Designing a minibinder against a bacterial acetaldehyde dehydrogenase

The binder covered a surface of bacterial acetaldehyde dehydrogenase built mostly from loops. One stretch presented a glutamate, an arginine and accessible backbone groups, while another presented a phenylalanine among glycines and polar residues.

Target sequence: MGEVRATPAALALLKEIVADHGPVLFHQSGGCCDGSAPMCYPQGEFRIGESDVQLGEIAGMPVYISGPQYAVWKHTDLIIDAIPGLGGGQFSLDNGRPMRFLTRSEICERP

Starting binder sequence: PFPSKEVFEKLFKEAAKKNGLDKMPEYEKAFEEIYDHFLKTRPPGIKSEEDFKKYMDRMAKRFLKMLNQ

Structure prediction before any mutation:
């Protein structure tokens, strides 16, 4: 069963971003299993597409994945983590901060 | 209807001037990236010229923050 959860580091980063920007969402549209970066947008600045699938929430903020990526991830638990480093995704709200979001998975090692 | 790229650029140039971005060498890159981002994300809450002006201001500031980090 596919689930989404967050590490303490991701929750701390998310708290800072919500304080600065208000409610957000996460959207995973590309990348491979481990080491990809979800995009973090203000909720009013991203239109959820008809093919997007909501995987769940972290700290009350919805996490979406594109339809094509859902087919890859639907049997994988998705973990949103945060690590030190510059260069979060372009126009993602973590970009330009000392921490950036990163997606981890627990089942993606068997294609 | 959806503003033309020319109208979008006019509004963006005003926001860029307000934020000091219009004189920077990154101006053309900022416009292209923000316009592309707008087309991809189709923000649902942007319906009036006032909404676009506020959006452009936010995006100019956000671009500058990304450059200065």
């Amino acid at each position: 069963m596919g689930e989404v959860r967050a590490t303490p580091a991701a929750l701390a980063l998310l708290k800072e971003i919500v304080a600065d920007h208000g409610p957000v969402l996460f959207h995973q549209s590309g990348g491979c299993c481990d080491g990809s970066a979800p995009m973090c947008y203000p909720q009013g600045e991203f239109r959820i597409g008809e093919s997007d699938v909501q995987l769940g929430e972290i700290a009350g903020m919805p996490v979406y994945i594109s339809g094509p990526q859902y087919a890859v991830w639907k049997h994988t638990d998705l973990i949103i983590d945060a690590i030190p480093g510059l260069g979060g995704g372009q126009f993602s709200l973590d970009n330009g901060r000392p921490m950036r979001f990163l997606t981890r998975s627990e089942i993606c090692e068997r294609p | 209807p959806f503003p033309s790229k020319e109208v979008f650029e006019k509004l963006f140039k005003e926001a860029a001037k307000k934020n000091g971005l219009d004189k920077m060498p990154e101006y053309e890159k900022a416009f292209e990236e923000i316009y592309d981002h707008f087309l991809k994300t189709r923000p649902p809450g942007i319906k009036s010229e006032e909404d676009f002006k506020k959006y452009m201001d936010r995006m100019a500031k956000r671009f500058l923050k990304m450059l200065n980090q």

In the starting design, binder helices 2 and 3 surrounded target Phe91. The loop between them lay along target Gly44 to Arg47, and binder Arg58 and Arg62 formed salt bridges with target Glu45. Every structure and every verdict on binding came from computation, not measurement. Below, residues belong to the binder unless assigned to the target.

1. The variant p.Arg58Lys with p.Met66Glu was predicted to bind worse than the start, which remained the working design. In helix 3, Arg58 had paired with target Glu45, and Met66 had rested against target Phe91 and Asn95. The variant could not be placed reliably, but a carboxylate beside an aromatic ring may have been unfavorable.

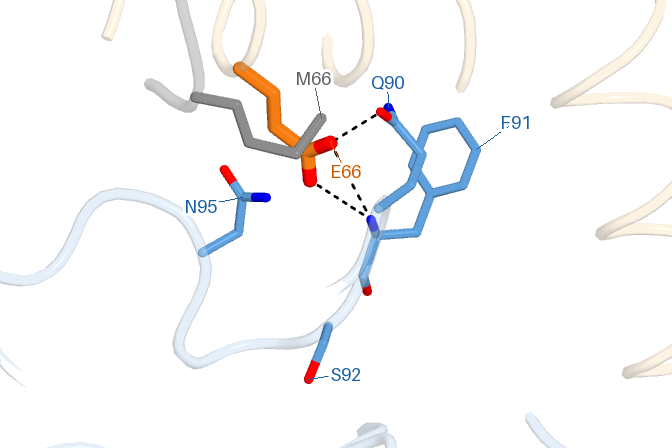
The mutation p.Met66Glu near target Gln90, Phe91, Ser92 and Asn95, with the old side chain gray, the new one orange and the target blue. The close-ups each come from a single predicted structure, whose polar contacts are dashed; some don't hold up in repeat predictions, and the text doesn't count them.

2. Combining p.Ile34Met, p.His37Val and p.Pro44Asp greatly reduced predicted binding. Ile34 and His37 in helix 2 had met target Phe91, with His37 also reaching target Tyr41, while Pro44 in the loop had touched target Gly44 and Arg47. Without a dependable model, the loss could not be assigned to one mutation.

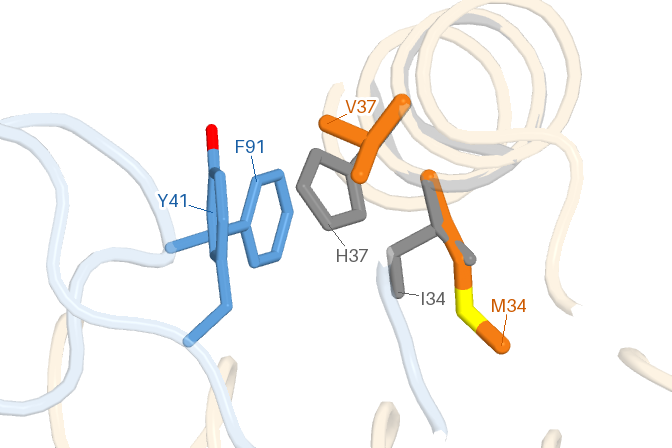
The mutations p.His37Val and p.Ile34Met, overlaid on the earlier pose, with target Tyr41 and Phe91.

3. Together, p.Glu33Met and p.Pro44Glu were predicted to weaken binding. Glu33 in helix 2 had hydrogen-bonded to target Gln90, a bond methionine's side chain could not readily replace. A negative charge at position 44 might also have been repelled by target Glu45, although the new arrangement was uncertain.

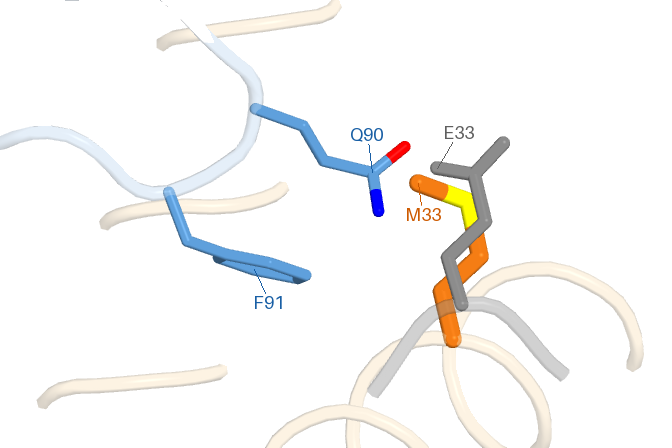
The mutation p.Glu33Met with target Gln90 and Phe91.

4. With p.Pro43Lys and p.Met66His, predicted binding fell sharply. Pro43 had lain against target Glu45, and Met66 against target Phe91 and Asn95. No trustworthy complex emerged; a looser loop and poorer hydrophobic packing were both possible causes.

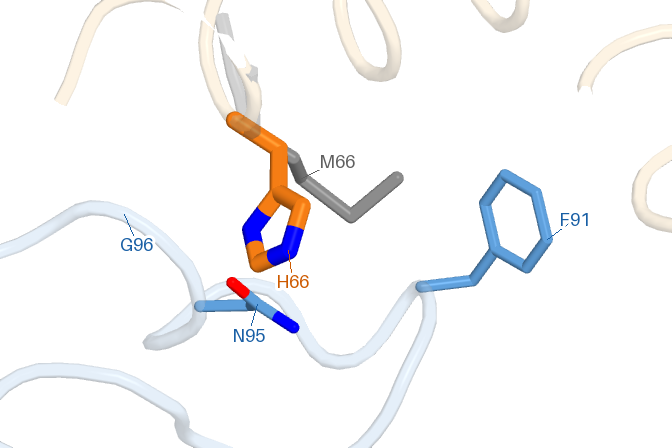
The mutation p.Met66His, overlaid on the earlier pose, with target Phe91, Asn95 and Gly96.

5. The mutations p.Met24Pro, p.Glu33Leu and p.Pro44Val left predicted binding essentially unchanged and were not kept. Leu33 still touched target Gln90 and Phe91 but lost the hydrogen bond, whereas Val44 and Pro43 gained backbone hydrogen bonds to target Gly44 and Arg47, respectively. Gains and losses may have cancelled. Position 24 made no lasting contact.

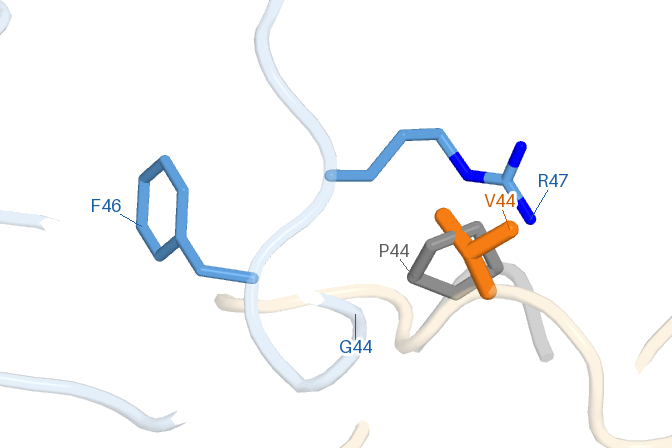
The mutation p.Pro44Val with target Gly44, Phe46 and Arg47.

6. The mutation p.Gly45Asn improved predicted binding and entered the working design. Gly45 in the loop had only grazed target Gly44, but Asn45 settled against it and formed a backbone-to-backbone hydrogen bond, while Pro44 gained contact with target Phe46. Asparagine is less flexible than glycine and may have steadied a suitable loop conformation.

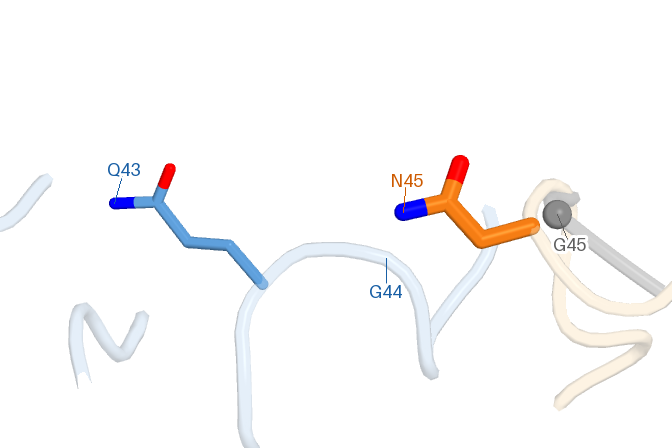
The mutation p.Gly45Asn with target Gln43 and Gly44.

7. A variant carrying p.Pro44Lys and p.Arg62Glu was predicted to bind far worse. Arg62 had paired with target Glu45 and leaned on target Leu93, so reversing its charge probably turned attraction into repulsion. However, no reliable structure resulted, and replacing Pro44 could also have contributed.

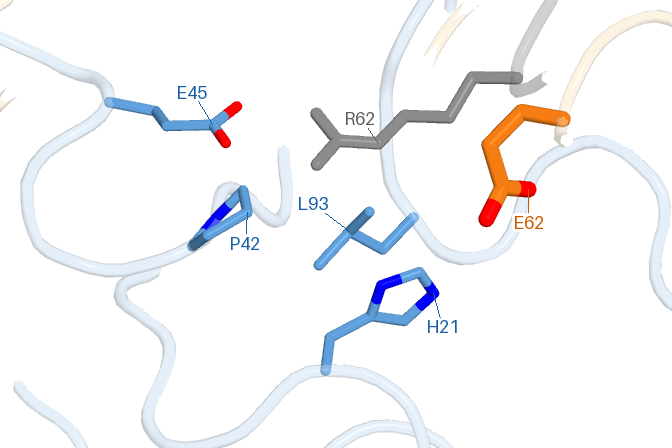
The mutation p.Arg62Glu, overlaid on the earlier pose, with target His21, Pro42, Glu45 and Leu93.

8. After p.His37Thr, predicted binding was about the same, and His37 stayed. The smaller threonine kept contact with target Phe91 and hydrogen-bonded to target Gln90, while Thr41 took over contact with target Tyr41. Glu33 left target Phe91 and now bonded to target Gln90 through backbone. Contacts seemed merely to have been redistributed.

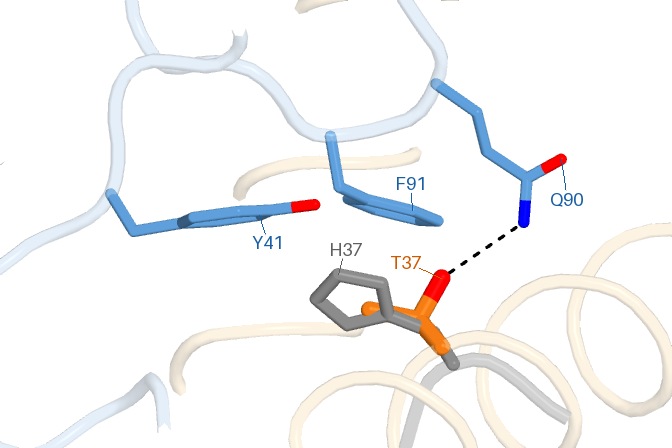
The mutation p.His37Thr with target Tyr41, Gln90 and Phe91.

9. The pair p.Glu33Met and p.Arg42Gln was predicted to strengthen binding, and both were carried forward. Met33 gave up the hydrogen bond to target Gln90 but still lay against it and target Phe91. In the loop, Arg42 had held a positive charge near target Arg47, whereas neutral Gln42 hydrogen-bonded to that residue. Relief of repulsion and a more hydrophobic partner for the ring could each have helped.

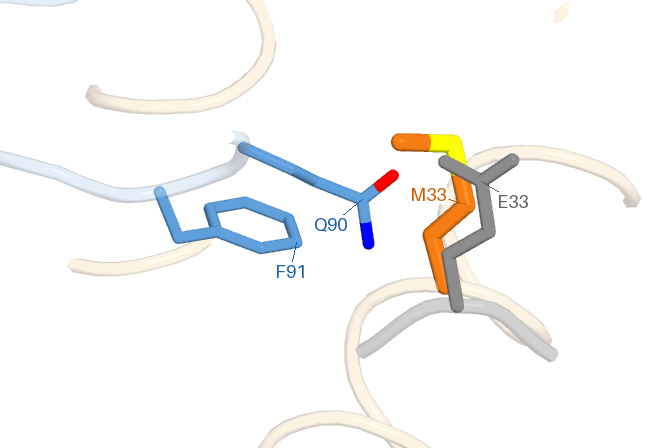
The mutation p.Glu33Met with target Gln90 and Phe91.

10. On the new working design, p.His37Thr again left predicted binding unchanged and was set aside. Thr37 kept target Phe91 but ceded target Tyr41 to Thr41. Thr41 and Asn45 gained hydrogen bonds to the backbone of target Glu45 and Gly44, respectively, without evident benefit.

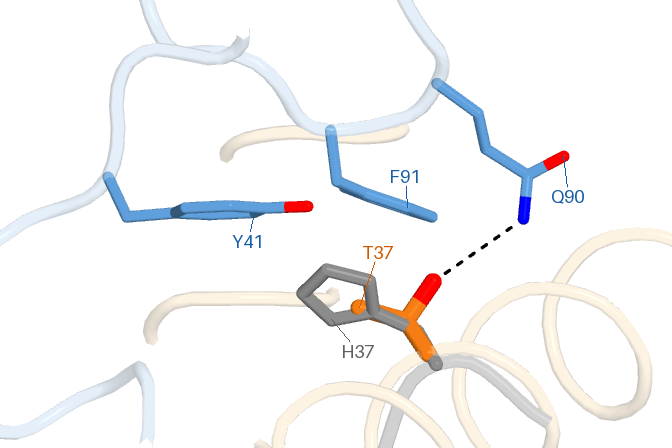
The mutation p.His37Thr with target Tyr41, Gln90 and Phe91.

11. When p.His37Thr accompanied p.Pro44Thr, predicted binding improved, and both were retained. Thr44 lost proline's contact with target Phe46 but hydrogen-bonded to the backbone of target Gly44 through both backbone and side chain. Unlike proline, threonine offers an amide hydrogen and a hydroxyl. Since p.His37Thr alone had been neutral, p.Pro44Thr probably supplied the gain, at least alongside Thr37.

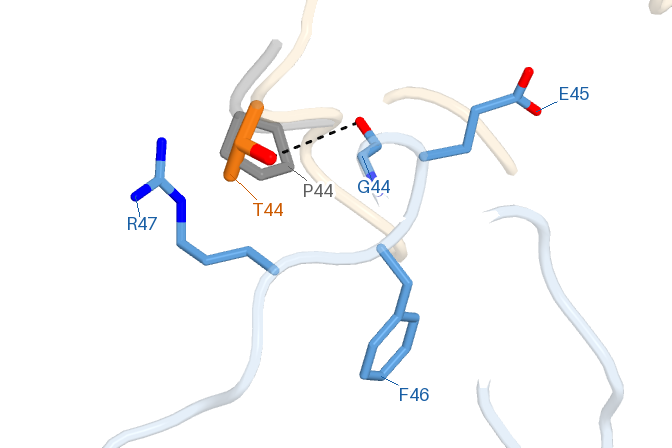
The mutation p.Pro44Thr with target Gly44, Glu45, Phe46 and Arg47.

12. The variant with p.Pro3Tyr, p.Asp22Thr and p.Phe38Tyr was predicted to bind better and became the working design. Positions 3 and 22 lay in loops and position 38 in helix 2. None touched the target consistently before or after, so the contacts did not explain the gain.

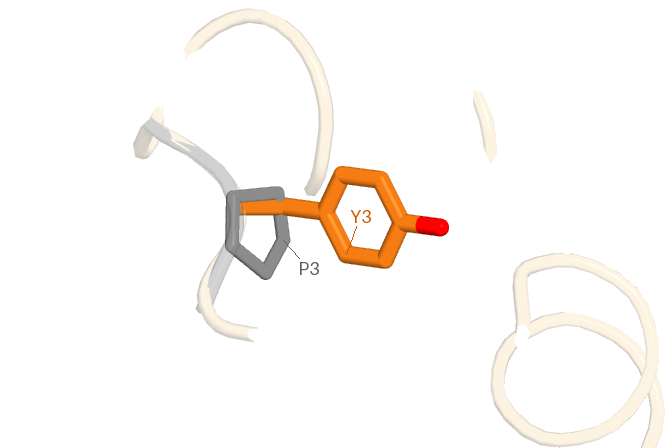
The mutation p.Pro3Tyr, with no target residue near enough to draw.

13. Introducing p.Lys40Tyr and p.Asn45Tyr severely reduced predicted binding. Lys40 in helix 2 had made no persistent contact, whereas Asn45 had fitted against target Gly44. A bulky ring might have disrupted that close approach, but the complex was uncertain and neither mutation was tested alone.

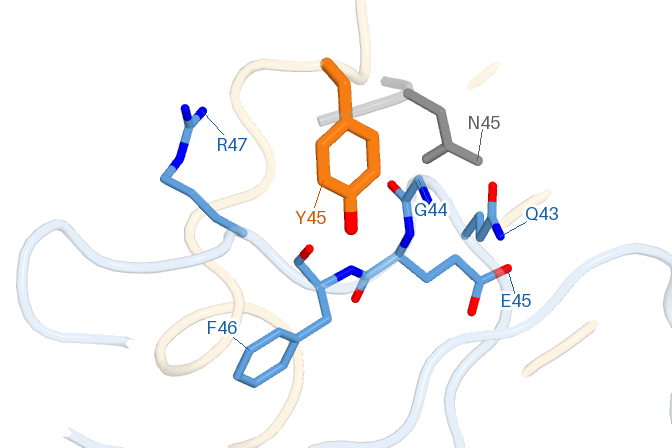
The mutation p.Asn45Tyr, overlaid on the earlier pose, with target Gln43 through Arg47.

14. The mutations p.Leu11Val and p.Met24Pro made no appreciable difference to predicted binding and were not adopted. Neither position 11 in helix 1 nor position 24 in a loop engaged the target steadily in either design.

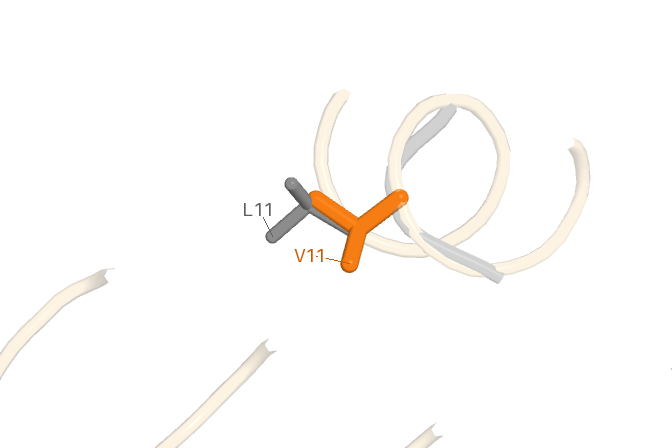
The mutation p.Leu11Val, with no target residue near enough to draw.

15. With p.Glu6Lys and p.Asn19His, predicted binding held level, and the working design stood. Both helix 1 positions lacked lasting target contacts, which may explain why even a charge reversal was tolerated.

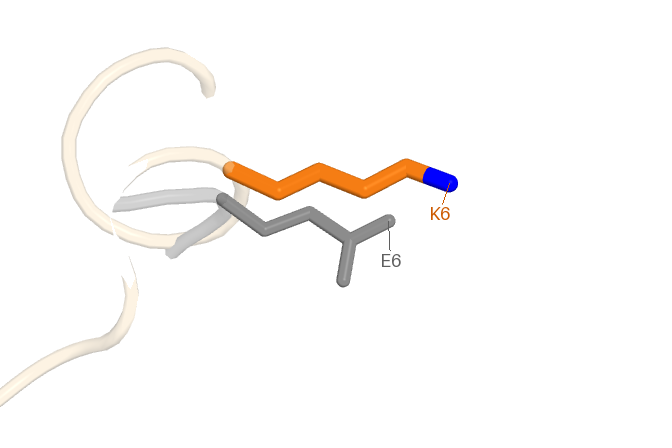
The mutation p.Glu6Lys, with no target residue near enough to draw.

16. The combination of p.Pro43Tyr and p.Thr44Tyr was predicted to weaken binding greatly. Pro43 had rested on target Glu45, and Thr44 had bonded to the backbone of target Gly44. Adjacent aromatic rings may have crowded this loop, though no dependable structure was available to show it.

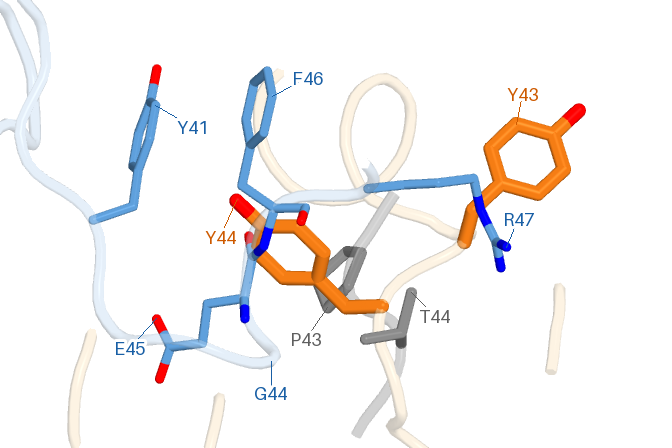
The mutations p.Thr44Tyr and p.Pro43Tyr, overlaid on the earlier pose, with target Tyr41 and Gly44 through Arg47.

The best design overall was variant 12, which was predicted to bind far better than the start through a confidently modelled interface. It carried p.Pro3Tyr, p.Asp22Thr, p.Glu33Met, p.His37Thr, p.Phe38Tyr, p.Arg42Gln, p.Pro44Thr and p.Gly45Asn.

Final binder sequence: PFYSKEVFEKLFKEAAKKNGLTKMPEYEKAFEMIYDTYLKTQPTNIKSEEDFKKYMDRMAKRFLKMLNQ

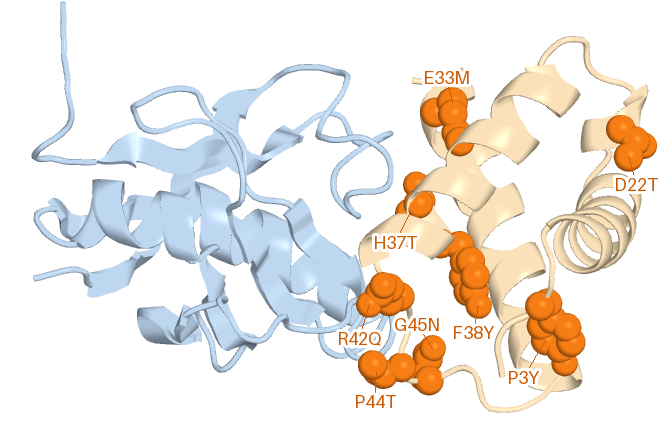
The final complex, with the target pale blue, the binder pale orange and side chains that differ from the start as orange spheres.

The predictions favored a largely hydrophobic enclosure for target Phe91, formed by Met33, Ile34, Thr37, Met59, Phe63 and Met66, with the positive Arg58 and Arg62 facing target Glu45. Along target Gly44 to Arg47, they favored neutral polar residues around Pro43: Thr41, Thr44 and Asn45 to hydrogen-bond with the target backbone, and Gln42 beside target Arg47. They disfavored variants with charged residues at position 43 or 44, tyrosine at positions 43 to 45, glutamate at 62, or polar replacements for Met66. Each of those changes came with other mutations, so its individual cost remained an inference.